# Side-chain swaps in an antibody Fv against a bacterial DUF1653 domain-containing protein

The starting design is an antibody Fv whose loops sit across strands, loops and a little helix of its target, a bacterial DUF1653 domain-containing protein.

Starting design: VH: QVQLVQSGAEVKKPGASVKVSCKGSGYTFEKYMIHWVRQAPGQRLEWIGEILAGFDFIKYNQKFKGRVTLTVDISASTAYMELSSLRSEDTAVYYCARGPDPPDSDILPIWGQGTLVTVSS VL: DVVMTQSPLSLPVTPGEPASISCRSSQSLDYSIGYTKLNWYLQKPGQSPQLLIYGVSNRASGVPDRFSGSGSGTDFTLKISRVEAEDVGVYYCMQSYYGLITFGQGTKVEIK

Target: MKLPEPLPGRYRHYKGGEYEVVGVARHSESDEQLVVYRCLYDNNSLWVRPLAMFLETVPVDGRELPRFERIRAELPG

Backbone model:
Amino acid sequence: MKLPEPLPGRYRHYKGGEYEVVGVARHSESDEQLVVYRCLYDNNSLWVRPLAMFLETVPVDGRELPRFERIRAELPG
Amino acid sequence: QVQLVQSGAEVKKPGASVKVSCKGSGYTFEKYMIHWVRQAPGQRLEWIGEILAGFDFIKYNQKFKGRVTLTVDISASTAYMELSSLRSEDTAVYYCARGPDPPDSDILPIWGQGTLVTVSS
Amino acid sequence: DVVMTQSPLSLPVTPGEPASISCRSSQSLDYSIGYTKLNWYLQKPGQSPQLLIYGVSNRASGVPDRFSGSGSGTDFTLKISRVEAEDVGVYYCMQSYYGLITFGQGTKVEIK
């Protein structure tokens, strides 16, 4: 099954940090889908993560939380 | 240089509580996850929980939920682990460890020196 | 919880000879090559654990080339190509799938 691609935009990690998803890239050697995202609280550094890992849920205190949840927050100036 | 320095050894009786401190230096304390791990004599390392002060995030190993409390004093750059209702099997060395930046990885590159807690009648 | 099982639990070695430590997980740790959350730590006598290998095969800063990690799925290996006296201690594998950390039992490496 093909995994859904996350929309570009602002996301909150389940640990509280906020990120900007740029898009989904394909790894040139493995053909794996990688989500490209920017860390908004640490010099706007760029990061990648496997698409499946980006989309998964994480157990926290008996609740299932999305690893990354899309939010509609105003971006800083 | 990045360092984690823990409080000294403790001797406690069953039923008491212990509070271990972990002071961070050389970095922006609230930006990084602090994990707590213990090692009973002859046993494997056991993860207790994690706390990230800058985002008000705490997660406990379910085994310890209800007996352990993780807190942080950002102004003192110090994390605390309090374990209540102590039993003899809680005798262990307790470590704090700092995660990387950004804190969405659970790699533990930096460890405190450990704090021996002995629980005996 | 993901259970990590190491073998052997005790590994006496002669200096200059290779050593190999196995770590098996109760479920697959695969996401993709380089993203598997499988790490190795060394706890030397009287010391705190120190990171050796992260992400299956990446050596941490300052870790000598004689240490290497490999594996996928449920089976992982730490190799020491030529054991030195300073390598004695207990080696632990660790997984952090879904942010839930579990360690193997440890493998005690000692000079015979």

Every structure here is a model, and every binding outcome is a prediction computed from it rather than measured. Numbering is sequential along each chain, and binder residues always carry VH or VL.

The heavy chain surrounds target K15. VH E50 and VH D106 form salt bridges with it, while VH M33 and VH F57 pack against it. Nearby, VH F55 covers target G16, G17 and Y41. In the light chain, VL Y31 lies against target M53 and E56, VL Y35 against target L34 and P50, and VL Y98 against target E56 and P59. Each mutant is made from the running best, initially this design.

Mutant 1. According to the prediction, the VL Y31->D variant binds worse than the running best. In CDR-L1, the tyrosine packs against target M53 and E56 and hydrogen-bonds to the latter. The mutant cannot be placed reliably, so its contacts are unknown, but replacing a ring with a short acid beside a glutamate is plausibly unfavorable. The swap is dropped.

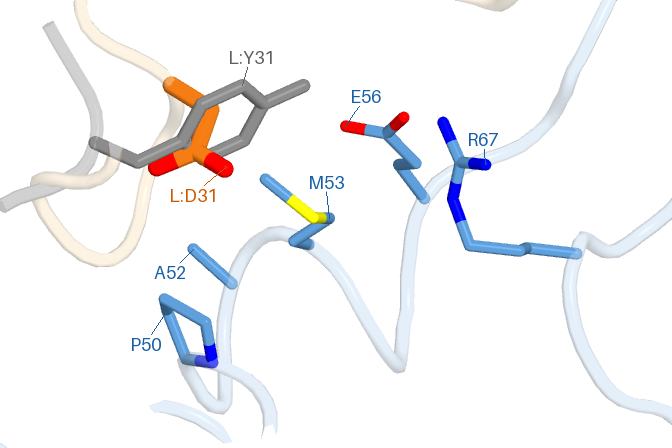
VL Y31->D laid onto the earlier pose, with the old side chain gray, the new one orange, and target P50, A52, M53, E56 and R67 blue. Each close-up shows one of several predicted models, with close polar atoms joined by dashes; the text counts only contacts that most of the models share.

Mutant 2. When VH K59->I + VH P103->M is introduced, predicted binding weakens. The CDR-H2 lysine hydrogen-bonds to the backbone of target P59, and the CDR-H3 proline only grazes target Y41. The mutant's pose is uncertain. Losing a hydrogen-bond donor or loosening a proline-stiffened loop could each be responsible, and neither swap is kept.

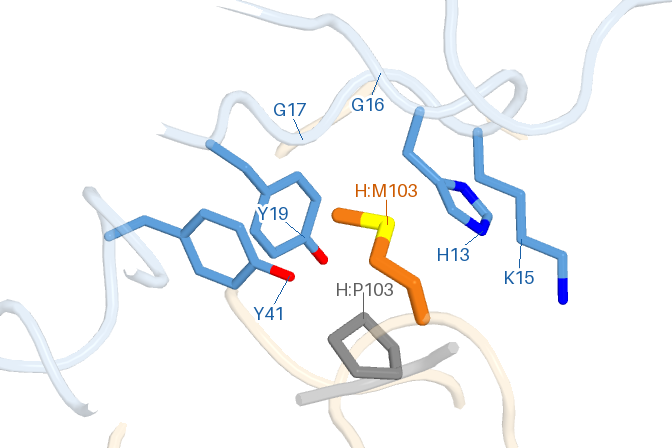
VH P103->M, with target H13, K15, Y19 and Y41.

Mutant 3. For VH L52->Y + VH I58->Q, computed binding stays about the same. These CDR-H2 positions brush target K15 and D61 respectively, before and after, and the tyrosine adds only a glancing touch on target Y41. Such marginal contacts seem to leave little to gain or lose. The starting design remains the running best.

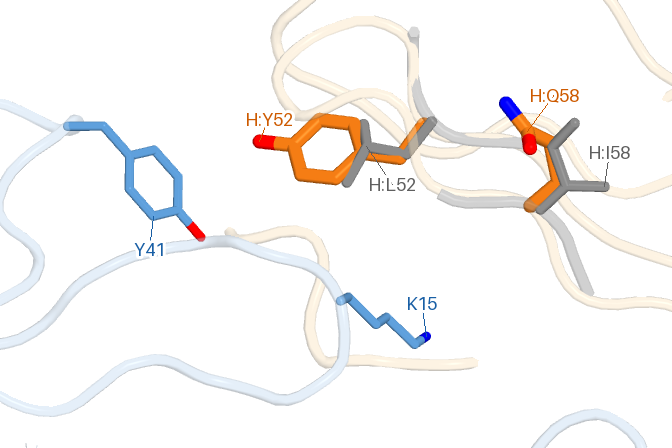
VH L52->Y + VH I58->Q, with target K15 and Y41.

Mutant 4. If VL Y98->R is made, the Fv is expected to bind far better. The CDR-L3 tyrosine rests against target E56 and P59. Arginine keeps the proline contact, hydrogen-bonds to the backbone of target T57 and forms a salt bridge with target E64. Its long stem can pack while its charged tip reaches polar partners, which probably suits this acidic stretch. VL Y35 also gains packing against target R49. This mutant becomes the running best.

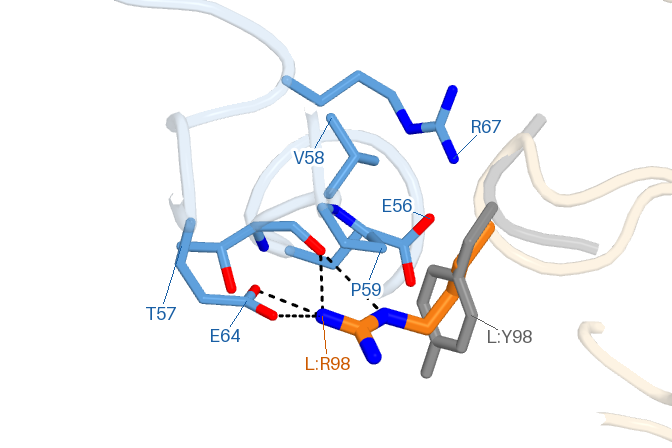
VL Y98->R, with target E56, T57, P59 and E64.

Mutant 5. The VL Y31->E variant is predicted to bind far worse than the running best. Glutamate finds no lasting partner, so the tyrosine's contacts with target M53 and E56 vanish, and VL Y35 loses target R49. Although longer than aspartate, it likewise offers no ring and may be repelled by target E56. The tyrosine stays.

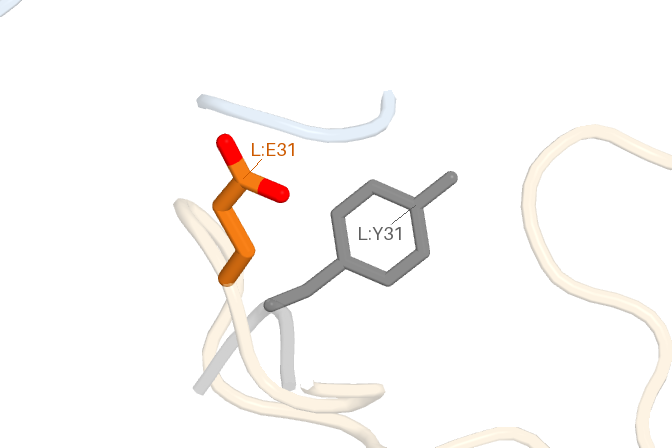
VL Y31->E, with the old binder laid onto the new pose and no target residue near enough to draw.

Mutant 6. When VH G54->L + VL S32->G enters the running best, modelled binding improves. In CDR-H2, leucine lightly touches target Y41 where glycine has no stable contact. In CDR-L1, serine's packing against target P50 gives way to a faint glycine contact with target E32. The neighbors change too: VL I33 settles against target E32, and VL Y35 gains a hydrogen bond to the backbone of target V48 while leaving target L34. VH K31 loses its salt bridge to target D42. Glycine may let the light-chain loop reseat, but neither swap is tested alone. Both are carried forward.

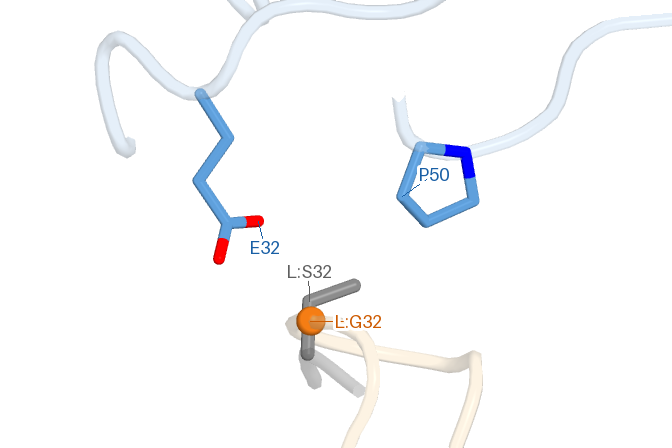
VL S32->G, with target E32 and P50.

Mutant 7. With VH D104->H + VL R98->Y, predicted binding deteriorates sharply. In the running best, the CDR-H3 aspartate hydrogen-bonds to target H13 and forms salt bridges with target R49 and R67. Histidine instead lies against target Y19 and W47. The returning tyrosine gives up arginine's bonds to target T57 and E64. Mutant 4 suggests that this reversal accounts for much of the loss, leaving histidine's share unclear. Both swaps are discarded.

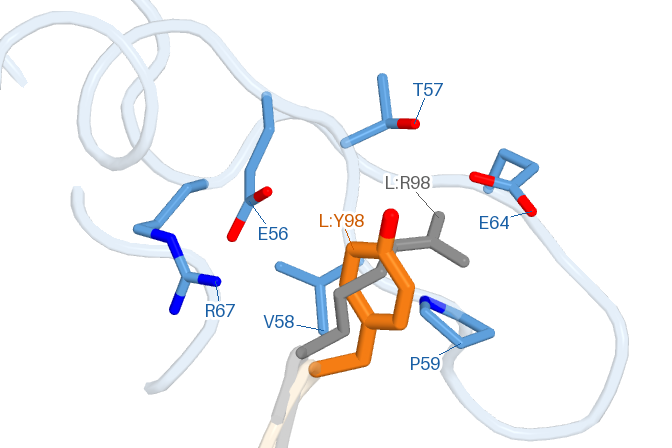
VL R98->Y, with target E56, T57, P59 and E64.

Mutant 8. If VH F57->W is made, the Fv is expected to bind worse. The larger CDR-H2 ring retains target Y14 and K15 and also reaches target V60. Despite some gains nearby, hydrogen bonds are lost between the VH Y60 backbone and target D61, and between VL Y31 and target R67. VL K37 also approaches the similarly charged target R49. The extra bulk may shift the whole fit, and phenylalanine is retained.

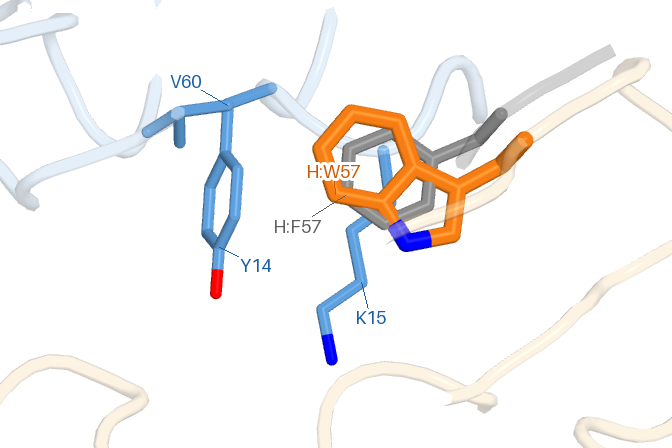
VH F57->W, with target Y14, K15 and V60.

Mutant 9. According to the prediction, VL Y31->D + VL Y35->F binds far worse than the running best. Aspartate forfeits the tyrosine's packing and hydrogen bonds and puts negative charge beside target E56. Phenylalanine, also in CDR-L1, merely skims target M53, whereas its predecessor engages target V48, R49 and P50. Mutants 1 and 5 make the acid the likelier cause. Neither swap is kept.

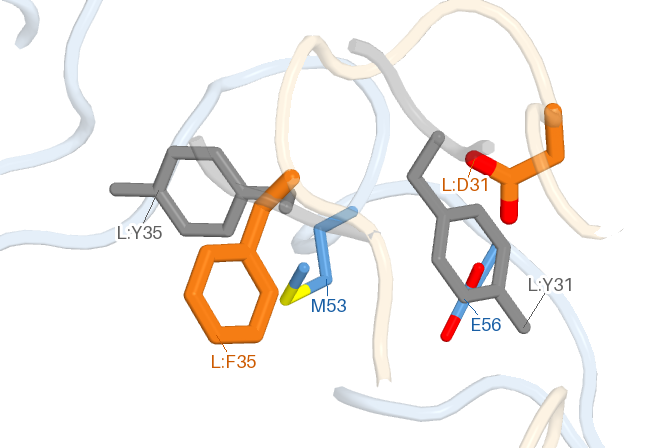
VL Y31->D + VL Y35->F, with the old binder laid onto the new pose beside target M53 and E56.

Mutant 10. When VH D104->I + VL Y35->F is introduced, predicted binding improves. Isoleucine trades aspartate's polar bonds to target H13, R49 and R67 for packing against target W47, and VH P103 gains target C39. Phenylalanine loses the hydrogen bond to target V48 but nestles against target L34, V48, R49 and P50. Burying polar groups means stripping away their water, so nonpolar packing may be the better bargain here, although the credit cannot be divided. The pair joins the running best.

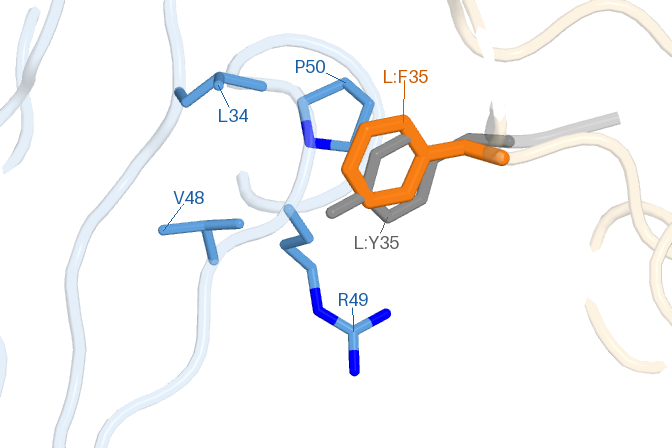
VL Y35->F, with target L34, V48, R49 and P50.

Mutant 11. For VH M33->E, computed binding is essentially unchanged. This CDR-H1 swap replaces packing against target K15 with a salt bridge to it. That lysine already has acidic partners in VH E50 and VH D106, so another may only repay the lost packing and the cost of burying a charge. Methionine stays.

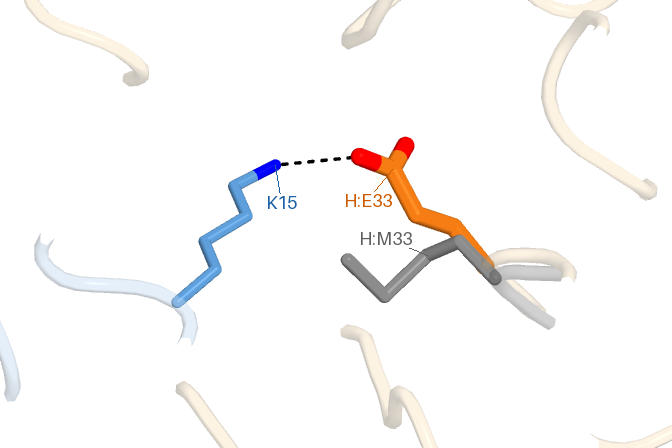
VH M33->E, with target K15.

Mutant 12. If VH F57->I + VH K59->D is made, binding is expected to be worse. Isoleucine keeps target K15 and picks up target G16, but lacks the ring's contact with target Y14. Aspartate replaces a loosely engaged lysine and sits near the acidic target D61, which loses its hydrogen bond to VH Y60. VH I104 also leaves target W47. Lost packing and charge repulsion could both contribute, and the pair is dropped.

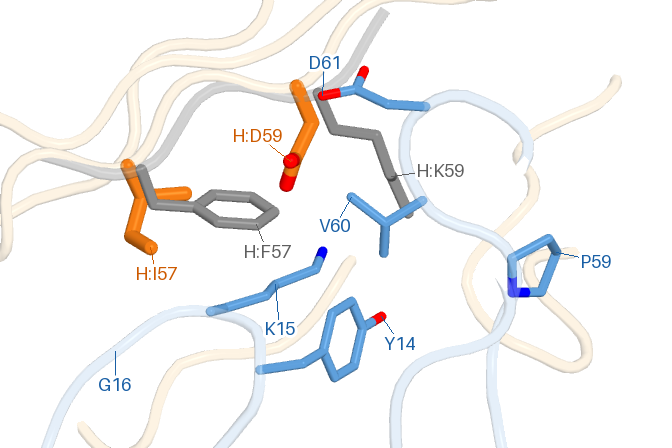
VH F57->I + VH K59->D, with target Y14, K15, G16 and D61.

Mutant 13. The VL I33->R + VL F35->V variant is predicted to bind worse than the running best. In CDR-L1, isoleucine holds target E32 through packing and a backbone hydrogen bond, whereas arginine bonds to the backbone of target S30. Valine touches target P50 and M53 but misses target L34, V48 and R49. It may be too small for that surface, though the arginine could also be costly. Neither is carried forward.

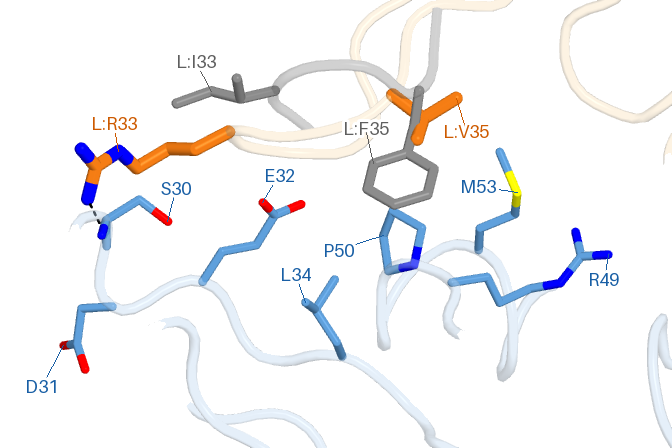
VL I33->R + VL F35->V, with target S30, E32, L34, R49, P50 and M53.

Mutant 14. When VL Y31->F is introduced, modelled binding weakens. The ring still meets target M53, now along with target A52, but the hydrogen bonds to target E56 and R67 disappear, as does packing against that glutamate. Since only a hydroxyl is removed, the position appears to need tyrosine's polar tip as well as its ring. The swap is set aside.

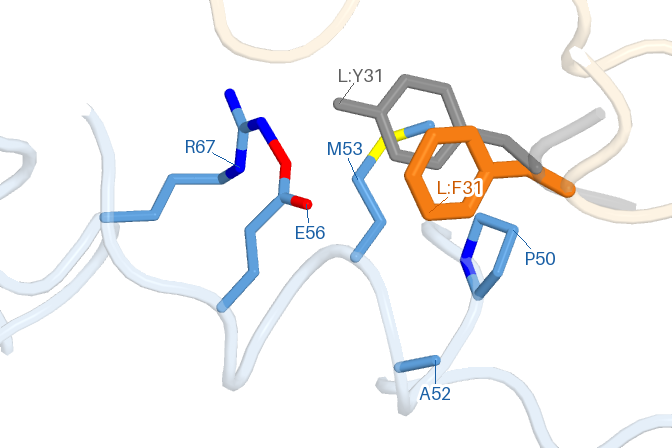
VL Y31->F, with target A52, M53, E56 and R67.

Mutant 15. With VL F35->M + VL R98->D, predicted binding deteriorates greatly. Of phenylalanine's partners, methionine keeps only target P50. Aspartate still touches target P59 and forms a salt bridge with target R67, but loses the bonds to target T57 and E64 and lies near the acidic target E56. The charge reversal and the thinner packing may both hurt, and neither swap is kept.

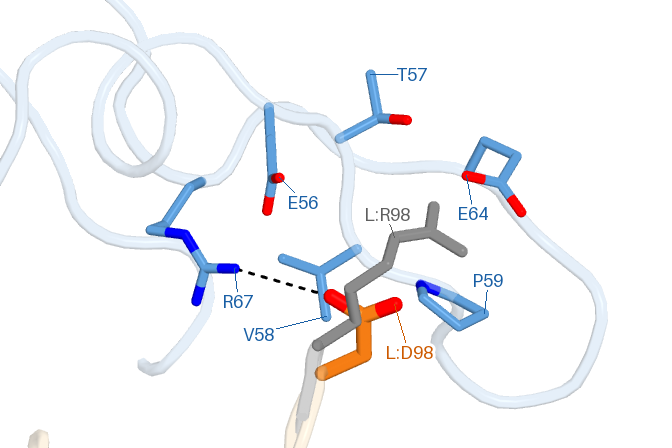
VL R98->D, with target E56, T57, P59, E64 and R67.

The best design overall is mutant 10, which carries VH G54->L + VH D104->I + VL S32->G + VL Y35->F + VL Y98->R. It is predicted to bind far better than the start, and its interface is modelled with confidence.

Its sequence: VH: QVQLVQSGAEVKKPGASVKVSCKGSGYTFEKYMIHWVRQAPGQRLEWIGEILALFDFIKYNQKFKGRVTLTVDISASTAYMELSSLRSEDTAVYYCARGPDPPISDILPIWGQGTLVTVSS VL: DVVMTQSPLSLPVTPGEPASISCRSSQSLDYGIGFTKLNWYLQKPGQSPQLLIYGVSNRASGVPDRFSGSGSGTDFTLKISRVEAEDVGVYYCMQSYRGLITFGQGTKVEIK

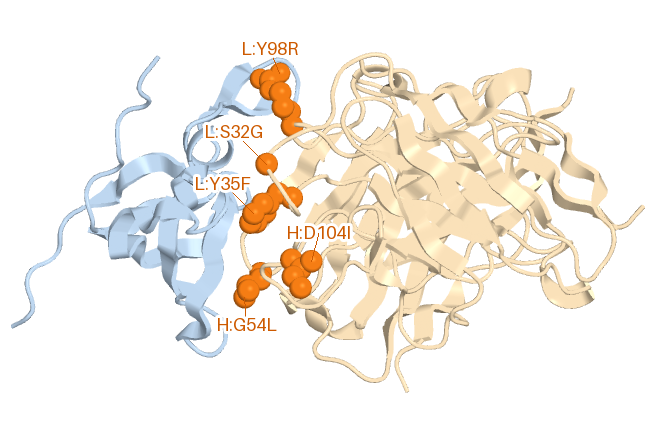
The whole final complex, with the target pale blue, the binder pale orange and side chains that differ from the start as orange spheres.

Against this target, the predictions most clearly favor arginine at VL 98, reaching target T57 and E64, and tyrosine at VL 31, packing against target M53 and hydrogen-bonding to target E56 and R67. They also favor phenylalanine at VH 57, beside target Y14 and K15. VH E50 and VH D106 pair with that lysine, and VH F55 covers target G16, G17 and Y41, although these binder positions are never varied.

On the evidence of paired swaps, the predictions favor phenylalanine at VL 35, over target L34 and V48 to P50, together with isoleucine at VH 104, against target W47. The same goes for glycine at VL 32 together with leucine at VH 54. An extra acid beside target K15 brings no predicted gain. The predictions argue against acids facing target E56 or D61, against removing the VL Y31 hydroxyl or enlarging VH F57, and, more tentatively, against giving up the rings at VH 57 and VL 35.